Swaps in an antibody Fv against a bacterial VOC domain-containing protein

Our target is a bacterial VOC domain-containing protein: MIDHLHLVVQDLKASRRFYGAVLDVLGVPLGGEGEGFFWADELFVSDRHTVAQGELTGRHHLAFQAHDVAMVHAFHAAALAHGGRDNGAPGVRPYHPSYYAAFVLDPDGNNIEAVFHGPAQRSAEAVQITY

We start from this Fv, its heavy chain (HC) and light chain (LC) each numbered sequentially: VH: QVQLVQSGAEVKKPGASVKVSCKASGYGPTTPPINWVRQATGQGLEWMGWISPVNGRAGYAQKFQGRVTMTRNTSISTAYMELSSLRSEDTAVYYCARKRPNTPNGSFDYWGQGTTVTVSS VL: QSVLTQPPSVSAAPGQKVTISCSGSSSNIGIFYVSWYQQLPGTAPKLLIYDNDERPSGIPDRFSGSKSGTSATLGITGLQTGDEADYYCGTWKNFFTPERVFGGGTKLTVL

Modelled complex:
Amino acid sequence: MIDHLHLVVQDLKASRRFYGAVLDVLGVPLGGEGEGFFWADELFVSDRHTVAQGELTGRHHLAFQAHDVAMVHAFHAAALAHGGRDNGAPGVRPYHPSYYAAFVLDPDGNNIEAVFHGPAQRSAEAVQITY
Amino acid sequence: QVQLVQSGAEVKKPGASVKVSCKASGYGPTTPPINWVRQATGQGLEWMGWISPVNGRAGYAQKFQGRVTMTRNTSISTAYMELSSLRSEDTAVYYCARKRPNTPNGSFDYWGQGTTVTVSS
Amino acid sequence: QSVLTQPPSVSAAPGQKVTISCSGSSSNIGIFYVSWYQQLPGTAPKLLIYDNDERPSGIPDRFSGSKSGTSATLGITGLQTGDEADYYCGTWKNFFTPERVFGGGTKLTVL
Repeated sequence: MIDHLHLVVQDLKASRRFYGAVLDVLGVPLGGEGEGFFWADELFVSDRHTVAQGELTGRHHLAFQAHDVAMVHAFHAAALAHGGRDNGAPGVRPYHPSYYAAFVLDPDGNNIEAVFHGPAQRSAEAVQITY
Repeated sequence: QVQLVQSGAEVKKPGASVKVSCKASGYGPTTPPINWVRQATGQGLEWMGWISPVNGRAGYAQKFQGRVTMTRNTSISTAYMELSSLRSEDTAVYYCARKRPNTPNGSFDYWGQGTTVTVSS
Repeated sequence: QSVLTQPPSVSAAPGQKVTISCSGSSSNIGIFYVSWYQQLPGTAPKLLIYDNDERPSGIPDRFSGSKSGTSATLGITGLQTGDEADYYCGTWKNFFTPERVFGGGTKLTVL
């Protein structure tokens, strides 16, 4: 349904530090980086000087896939060590019986989550284009 | 200190397979993807693919799709690259590499020592 | 043929300056950061320059990088005999295709 998402951030260097650490822990490889932007899987992140609207995305909520409970804890620790602020320690959530998640605020104050759904099937890891 | 130590040299015949290992040590809590790069004698660097040691996701260069498989064993901190249906053109030094963990740059500043694979009849 | 084009060789005397070019396209060098690697004989590559023009800790400032349009350039000043090596540029291939590409390499000879 969603092909990709673009965040416009205030301090790209701070966001590269934060997301670089978080994506490493989640096993998501960096897809590319250039002047004023970087991307990984469906996520694109840029400063406001690189996009036509020139405005910050504003406070947003994103959730990344975690493959187990340990990955949720590693996400939370890496985020806090790399410019994030705590917004919900790793733990069970009431959304369904196996929902295990952690929440952090990124450098722009976006609410970033890693979630493990328990013994569930995923239809895909990420959008990938092959030529 | 992060170190990437690769398996020893291999001699193979055409049509065989080779599996090169890359053992990482000195890891912190973050384990970035391991990339594989090869270099034929007197030739340039050629990127082959990556594997994410934390979840086993792998991605391959289109040229190697169907002939390469990258795997890992997390209990011994080791990544593997297996190349099948070997040809003489696959004679090369094979490197594993990765970005420095917990840093914002995506460039490769940690490299294994290389593994020489010779394909001859 | 490599996606990124470098001269096969360059040479200069000790103490002089040399530049090594890396030509690509609007879909790679034109939008993505460029890195440069030094490979001394018999060794693994070593990162010299990342993000077009940044040096890792321990790389002397006589190594410099720049990018203009679809081309990148490595500059080496105060050339030393220990700089004899192969030099490679590297970047990202494309959006949504998370591949890495390298130039064909340039052999630097210090005469």

Every structure and binding effect here is computed, and none is measured in a laboratory.

1. We begin with HC asparagine 55 to proline, HC serine 107 to aspartate and LC phenylalanine 96 to methionine. On the target, HC Asn55 hydrogen-bonds to the backbone of Leu26 and Gly27, HC Ser107 grazes Glu33, and LC Phe96 rests against His4, Phe44 and Ile129. After these swaps, the binder shows a large predicted loss in affinity relative to the start. No reliable pose emerges. Proline cannot donate asparagine's hydrogen bonds, which may matter, but any of the swaps could be responsible.

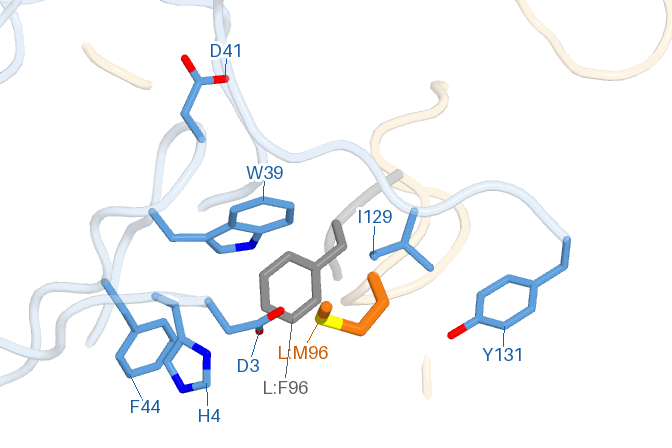
LC phenylalanine 96 to methionine, with the old side chain gray, the new one orange, and target residues including His4, Phe44 and Ile129 blue. Each close-up shows one of several predicted models, with close polar atoms joined by dashes; the description keeps to bonds found in a majority of the models.

2. Again from the start, we try HC proline 104 to isoleucine and LC isoleucine 31 to arginine. The proline, in CDR-H3, lies against target Arg16 and bonds to it through its backbone, while LC Ile31 skims target Gly34, Glu35 and Phe37. Predicted affinity is diminished, so the starting design stays. The pose is too uncertain to explain why the pair fares badly in this background.

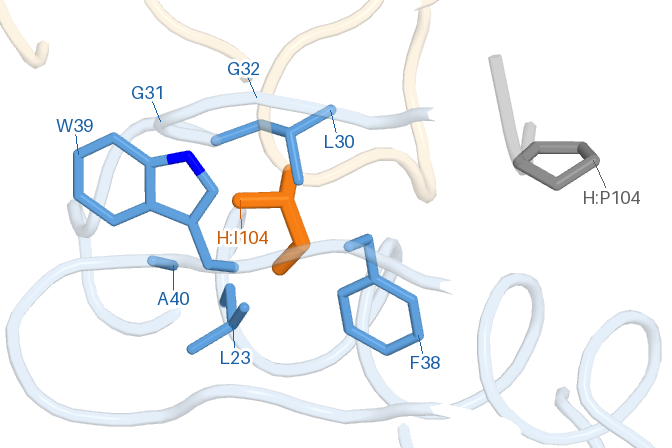
HC proline 104 to isoleucine, laid onto the earlier pose, with target Leu23, Leu30 and Phe38.

3. Next, in CDR-H3, come HC asparagine 105 to threonine and HC serine 107 to alanine. Both old residues brush target Glu33, and the asparagine also brushes target Arg16. With these swaps in place, the target is predicted to be engaged better, and we carry both forward. HC Thr105 hydrogen-bonds to target Arg16, while HC Ala107 has no lasting contact. HC Pro104 gains target Leu30 and Phe38, though LC Phe96 loses some packing. The pair may seat the loop better on that hydrophobic patch.

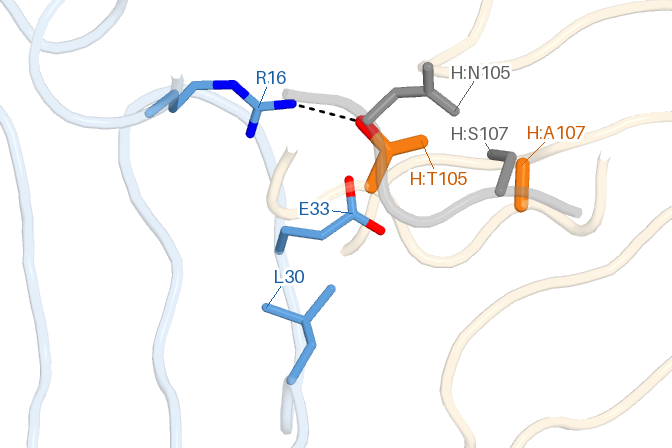
HC asparagine 105 to threonine and serine 107 to alanine, with target Arg16, Leu30 and Glu33.

4. Now we take HC threonine 105 to aspartate, replacing the residue that bonds to target Arg16. The modelled effect on engagement is a sharp reduction from the best design so far, so threonine stays. The aspartate only grazes target Arg16 and Glu33, and HC Pro104 comes off target Leu30 and Phe38. You might expect a salt bridge to the arginine, but none appears. Perhaps the nearby glutamate repels the new charge and unseats the loop.

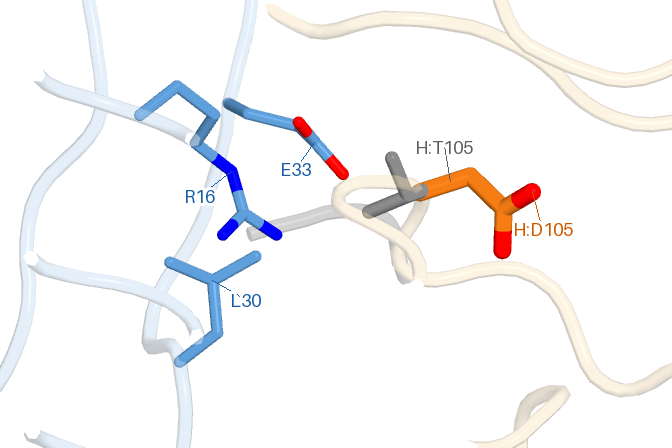
HC threonine 105 to aspartate, with target Arg16, Leu30 and Glu33.

5. In CDR-L1 we swap LC isoleucine 31 to tryptophan, at a position that just reaches target Gly34, Glu35 and Phe37. Against the target, this makes for an essentially unchanged binder in the prediction, and it is not kept. The indole lies against target Phe37 and Val51, but extra packing at this edge seems to add little.

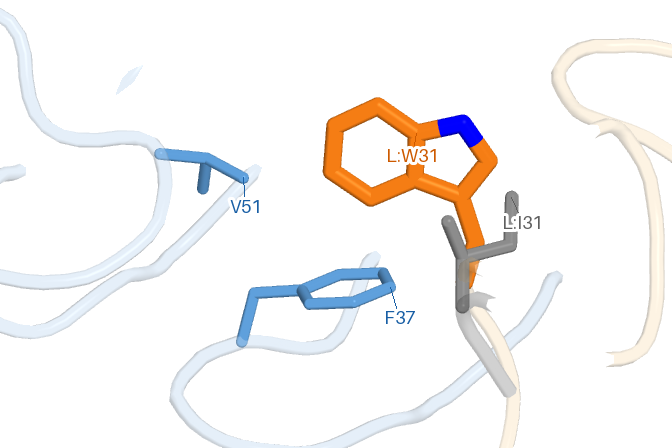
LC isoleucine 31 to tryptophan, with target Phe37 and Val51.

6. This design pairs HC valine 54 to isoleucine with HC glycine 106 to glutamate. The valine lightly touches target Asp24 through Gly27 and Met71, and the glycine's backbone hydrogen-bonds to target Glu33. The predicted complex is much looser than with the best design so far, and we drop both swaps. HC Ile54 packs against target Val25, Gly27 and Met71, while HC Glu106 loses the backbone bond and puts a negative charge beside target Glu33. Repulsion is the likelier cause, though the swaps are not separated.

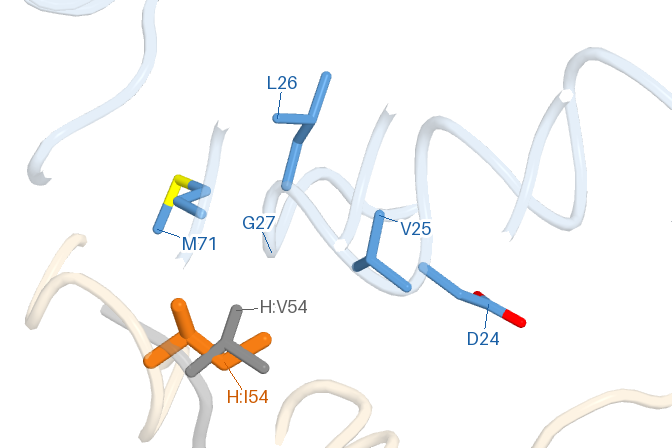
HC valine 54 to isoleucine, with target Val25, Gly27 and Met71.

7. Over in CDR-L3, we change LC proline 98 to asparagine. The proline ring sits against target Gly31 and Trp39. After the swap, the binder is expected to lose affinity, so proline stays. Asparagine hardly reaches either residue, and new contacts elsewhere do not compensate. A rigid, nonpolar ring probably suits the tryptophan surface better than a polar amide does.

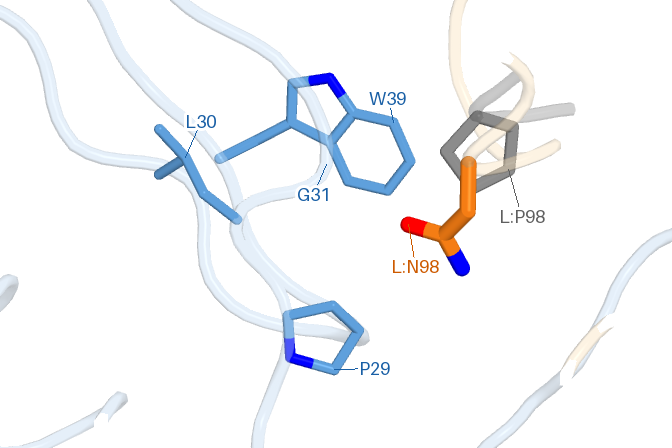
LC proline 98 to asparagine, with target Gly31 and Trp39.

8. Here CDR-L1 takes LC isoleucine 31 to tryptophan, LC phenylalanine 32 to tryptophan and LC tyrosine 33 to asparagine. The isoleucine is peripheral, the phenylalanine covers target Gly32, Glu33 and Phe37, and the tyrosine lies along target Glu33 through Glu35, bonding backbone to backbone with Glu33. Computed affinity is greatly diminished, and nothing is kept. There is no trustworthy pose. Since LC Trp31 alone is about neutral, suspicion falls on replacing its aromatic neighbours.

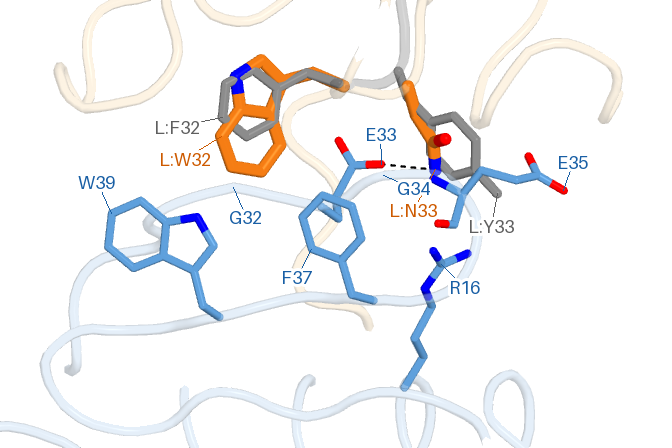
LC tyrosine 33 to asparagine and phenylalanine 32 to tryptophan, with target Gly32 through Glu35 and Phe37.

9. We now combine HC arginine 57 to threonine, HC threonine 105 to serine and LC tryptophan 92 to leucine. The arginine forms a salt bridge with target Asp41, and HC Thr105 bonds to target Arg16. The tryptophan covers target Leu30 through Gly32 and hydrogen-bonds to target Glu33. With these swaps in place, the target is predicted to be engaged far worse, and we discard them. The pose is unresolved, but threonine cannot make a salt bridge, and leucine lacks the indole's flat face and donor. Either loss could contribute.

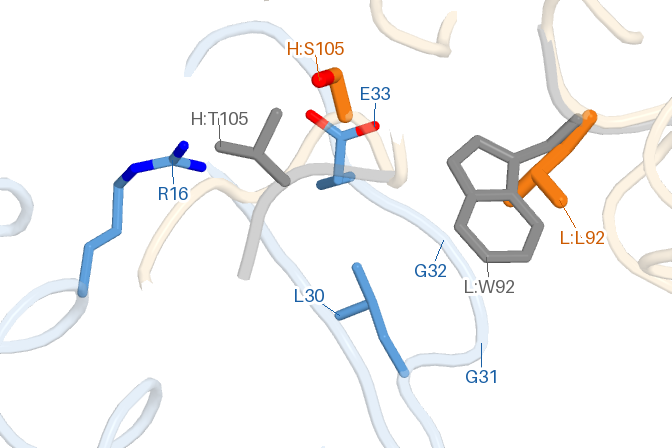
LC tryptophan 92 to leucine and HC threonine 105 to serine, laid onto the earlier pose, with target Arg16 and Leu30 through Glu33.

10. Consider HC arginine 57 to serine, HC asparagine 102 to tryptophan and HC glycine 106 to tyrosine. The arginine pairs with target Asp41, the asparagine touches target His82 and bonds through its backbone to target Asp24, and the glycine bonds to target Glu33. The computed effect on engagement is a large reduction, so the best design so far stands. No dependable pose shows why. The missing salt bridge and crowding around CDR-H3 are both plausible.

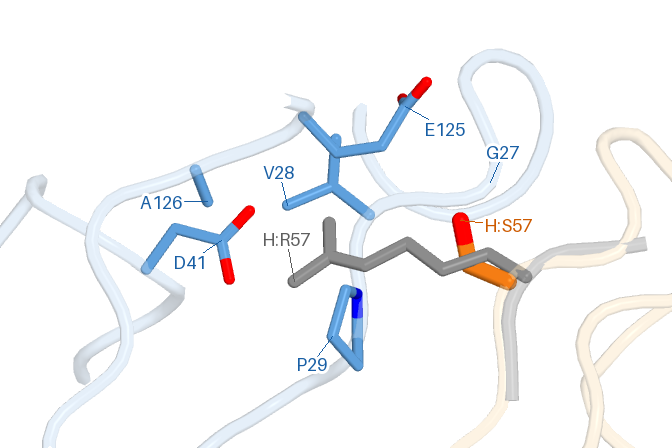
HC arginine 57 to serine, laid onto the earlier pose, with target Pro29, Asp41 and Glu125.

11. In CDR-H1 we swap HC proline 33 to isoleucine. At this point the proline only brushes target Asp24. Against the target, the swap makes for a better predicted binder, and we carry it forward. HC Ile33 packs against target Gly27 and Pro29, and HC Ser52 gains a hydrogen bond to the target's Gly27 backbone, although HC Thr30 leaves target Asp24. The branched hydrophobic side chain probably fills space beside this target loop that proline leaves open.

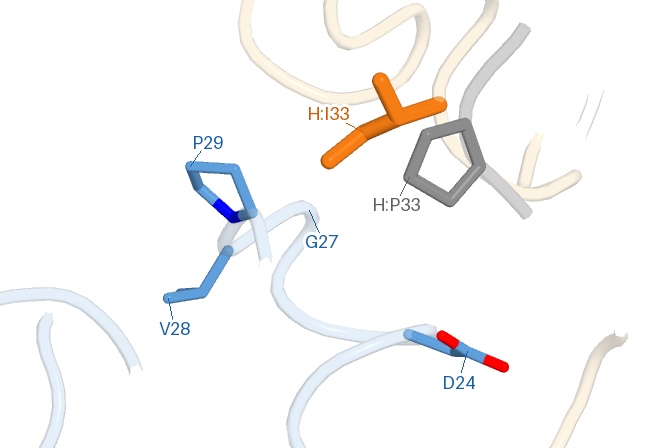
HC proline 33 to isoleucine, with target Asp24, Gly27 and Pro29.

12. Next is HC arginine 100 to isoleucine, at a CDR-H3 position in marginal contact with target Asp24. The modelled complex is likely no tighter or looser than with the best design so far, and arginine stays. Isoleucine makes no persistent contact, and HC Pro104 loses target Leu30. The charge here apparently contributes little, despite the nearby acid.

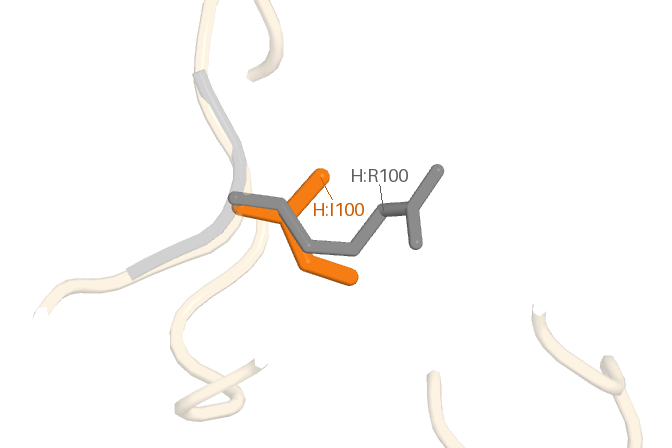
HC arginine 100 to isoleucine, with no target residue near enough to draw.

13. This design brings together HC proline 53 to leucine, HC proline 104 to isoleucine and LC isoleucine 31 to arginine. HC Pro53 has no regular target contact, HC Pro104 rests on target Arg16, Leu30 and Phe38, and LC Ile31 skims target Gly34, Glu35 and Phe37. After these swaps, the binder shows a predicted gain in affinity, and all three go forward. HC Ile104 keeps the proline's partners and adds target Gly20 and Glu33, while HC Leu53 and LC Arg31 gain none. HC Thr31 and Pro32 engage target Asp24, though target Arg16 loses its bonds to HC Thr105 and LC Asp51. Fuller packing between the target's helix and strands may explain the gain. But two of these swaps also make up design 2, so their effect seems to depend on HC Leu53 or the swaps adopted since.

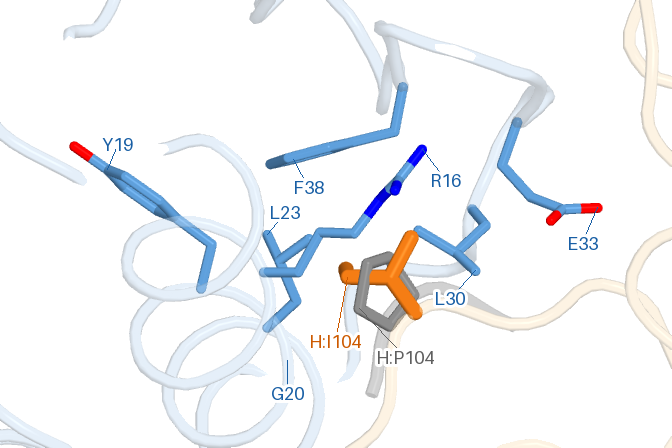
HC proline 104 to isoleucine, with target Arg16, Gly20, Leu30, Glu33 and Phe38.

14. Back in CDR-L3, we change LC phenylalanine 96 to tyrosine. The ring now only grazes target His4, Trp39 and Ile129. Predicted affinity is retained at about the same level, and we stay with phenylalanine. The tyrosine meets target Tyr131 while LC Thr97 lets go of it, which looks like an even trade.

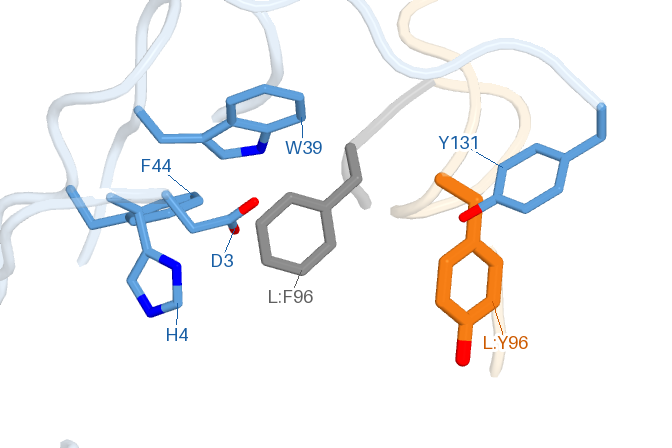
LC phenylalanine 96 to tyrosine, with target His4, Trp39, Phe44 and Tyr131.

15. We then try HC isoleucine 33 to proline, HC threonine 105 to serine and LC arginine 31 to isoleucine. HC Ile33 sits on target Gly27 and Pro29, the threonine now just brushes target Leu30 and Glu33, and the arginine skims target Gly34, Glu35 and Phe37. Together, the swaps make for a worse predicted binder, and none is kept. HC Pro33 gives up the loop packing, and the hydrogen bonds from HC Thr31 and Ser52 disappear. The other swapped positions keep their faint contacts. Read alongside design 11, this points to the proline as a likely cause.

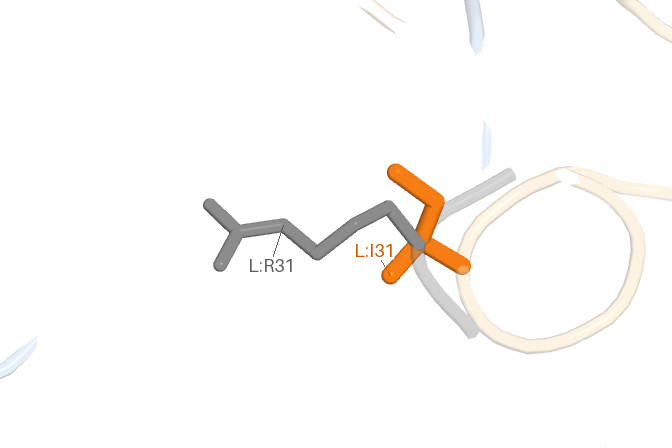
LC arginine 31 to isoleucine, with no target residue within drawing range.

16. Now take HC isoleucine 104 to proline with LC arginine 31 to isoleucine. HC Ile104 nestles among target Arg16, Gly20, Leu30, Glu33 and Phe38, while the arginine sits at the rim. The predicted effect on engagement is a steep reduction, and we keep neither swap. Proline holds only target Arg16 and Gly20, and LC Trp92 loses its bond to target Glu33, though LC Asp51 regains its salt bridge to target Arg16. Contacts at LC position 31 hardly change, so the lost hydrophobic packing is the more probable cause, although it is not isolated.

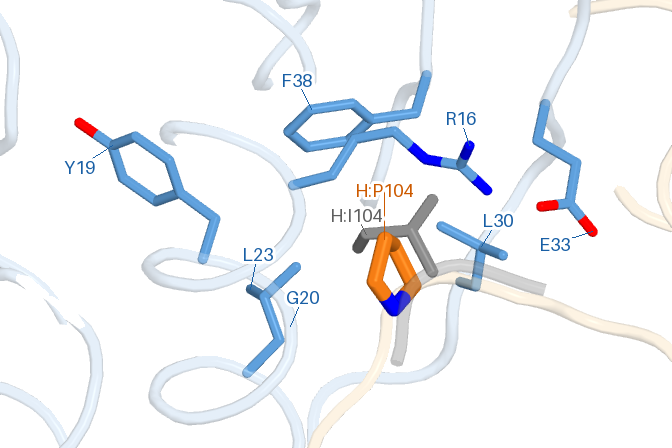
HC isoleucine 104 to proline, with target Arg16, Gly20, Leu30, Glu33 and Phe38.

The overall best is design 13, with a confidently modelled interface and far better predicted binding than the start. It carries HC Ile33, Leu53, Ile104, Thr105 and Ala107, plus LC Arg31.

Here is its sequence: VH: QVQLVQSGAEVKKPGASVKVSCKASGYGPTTPIINWVRQATGQGLEWMGWISLVNGRAGYAQKFQGRVTMTRNTSISTAYMELSSLRSEDTAVYYCARKRPNTITGAFDYWGQGTTVTVSS VL: QSVLTQPPSVSAAPGQKVTISCSGSSSNIGRFYVSWYQQLPGTAPKLLIYDNDERPSGIPDRFSGSKSGTSATLGITGLQTGDEADYYCGTWKNFFTPERVFGGGTKLTVL

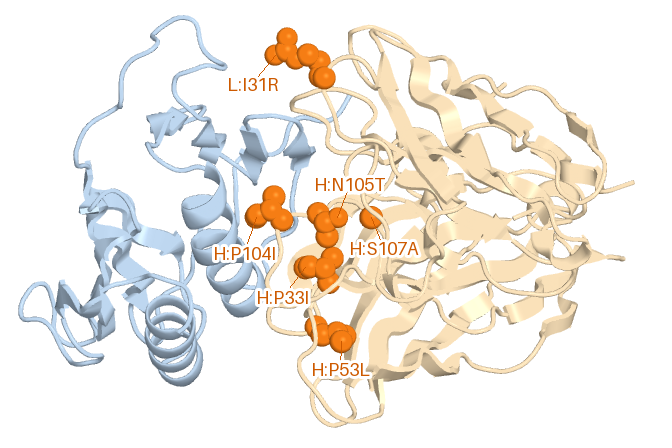
The whole final complex, with the target pale blue, the binder pale orange, and side chains that differ from the start as orange spheres.

So what does this target want? The predictions favor a branched hydrophobic side chain at HC 33, against target Gly27 and Pro29. In the final background, they favor another at HC 104, against target Leu30 and Phe38, followed by small, neutral residues at HC 105 through 107.

The favored designs also keep LC Phe32, Tyr33 and Trp92 as aromatic cover along target Leu30 through Glu35, and LC Phe95 and Pro98 against target Trp39. Their polar anchors include HC Asn55 on the target backbone and salt bridges from HC Arg57 to target Asp41 and from HC Lys99 to target Asp24. Of these retained residues, only LC Pro98 is tested alone.

The predictions argue against acidic side chains near target Glu33, against a polar amide at LC 98 and, less certainly, against bulk at HC 106. Larger rings at the rim, at LC 31 or 96, find new contacts but bring no predicted gain.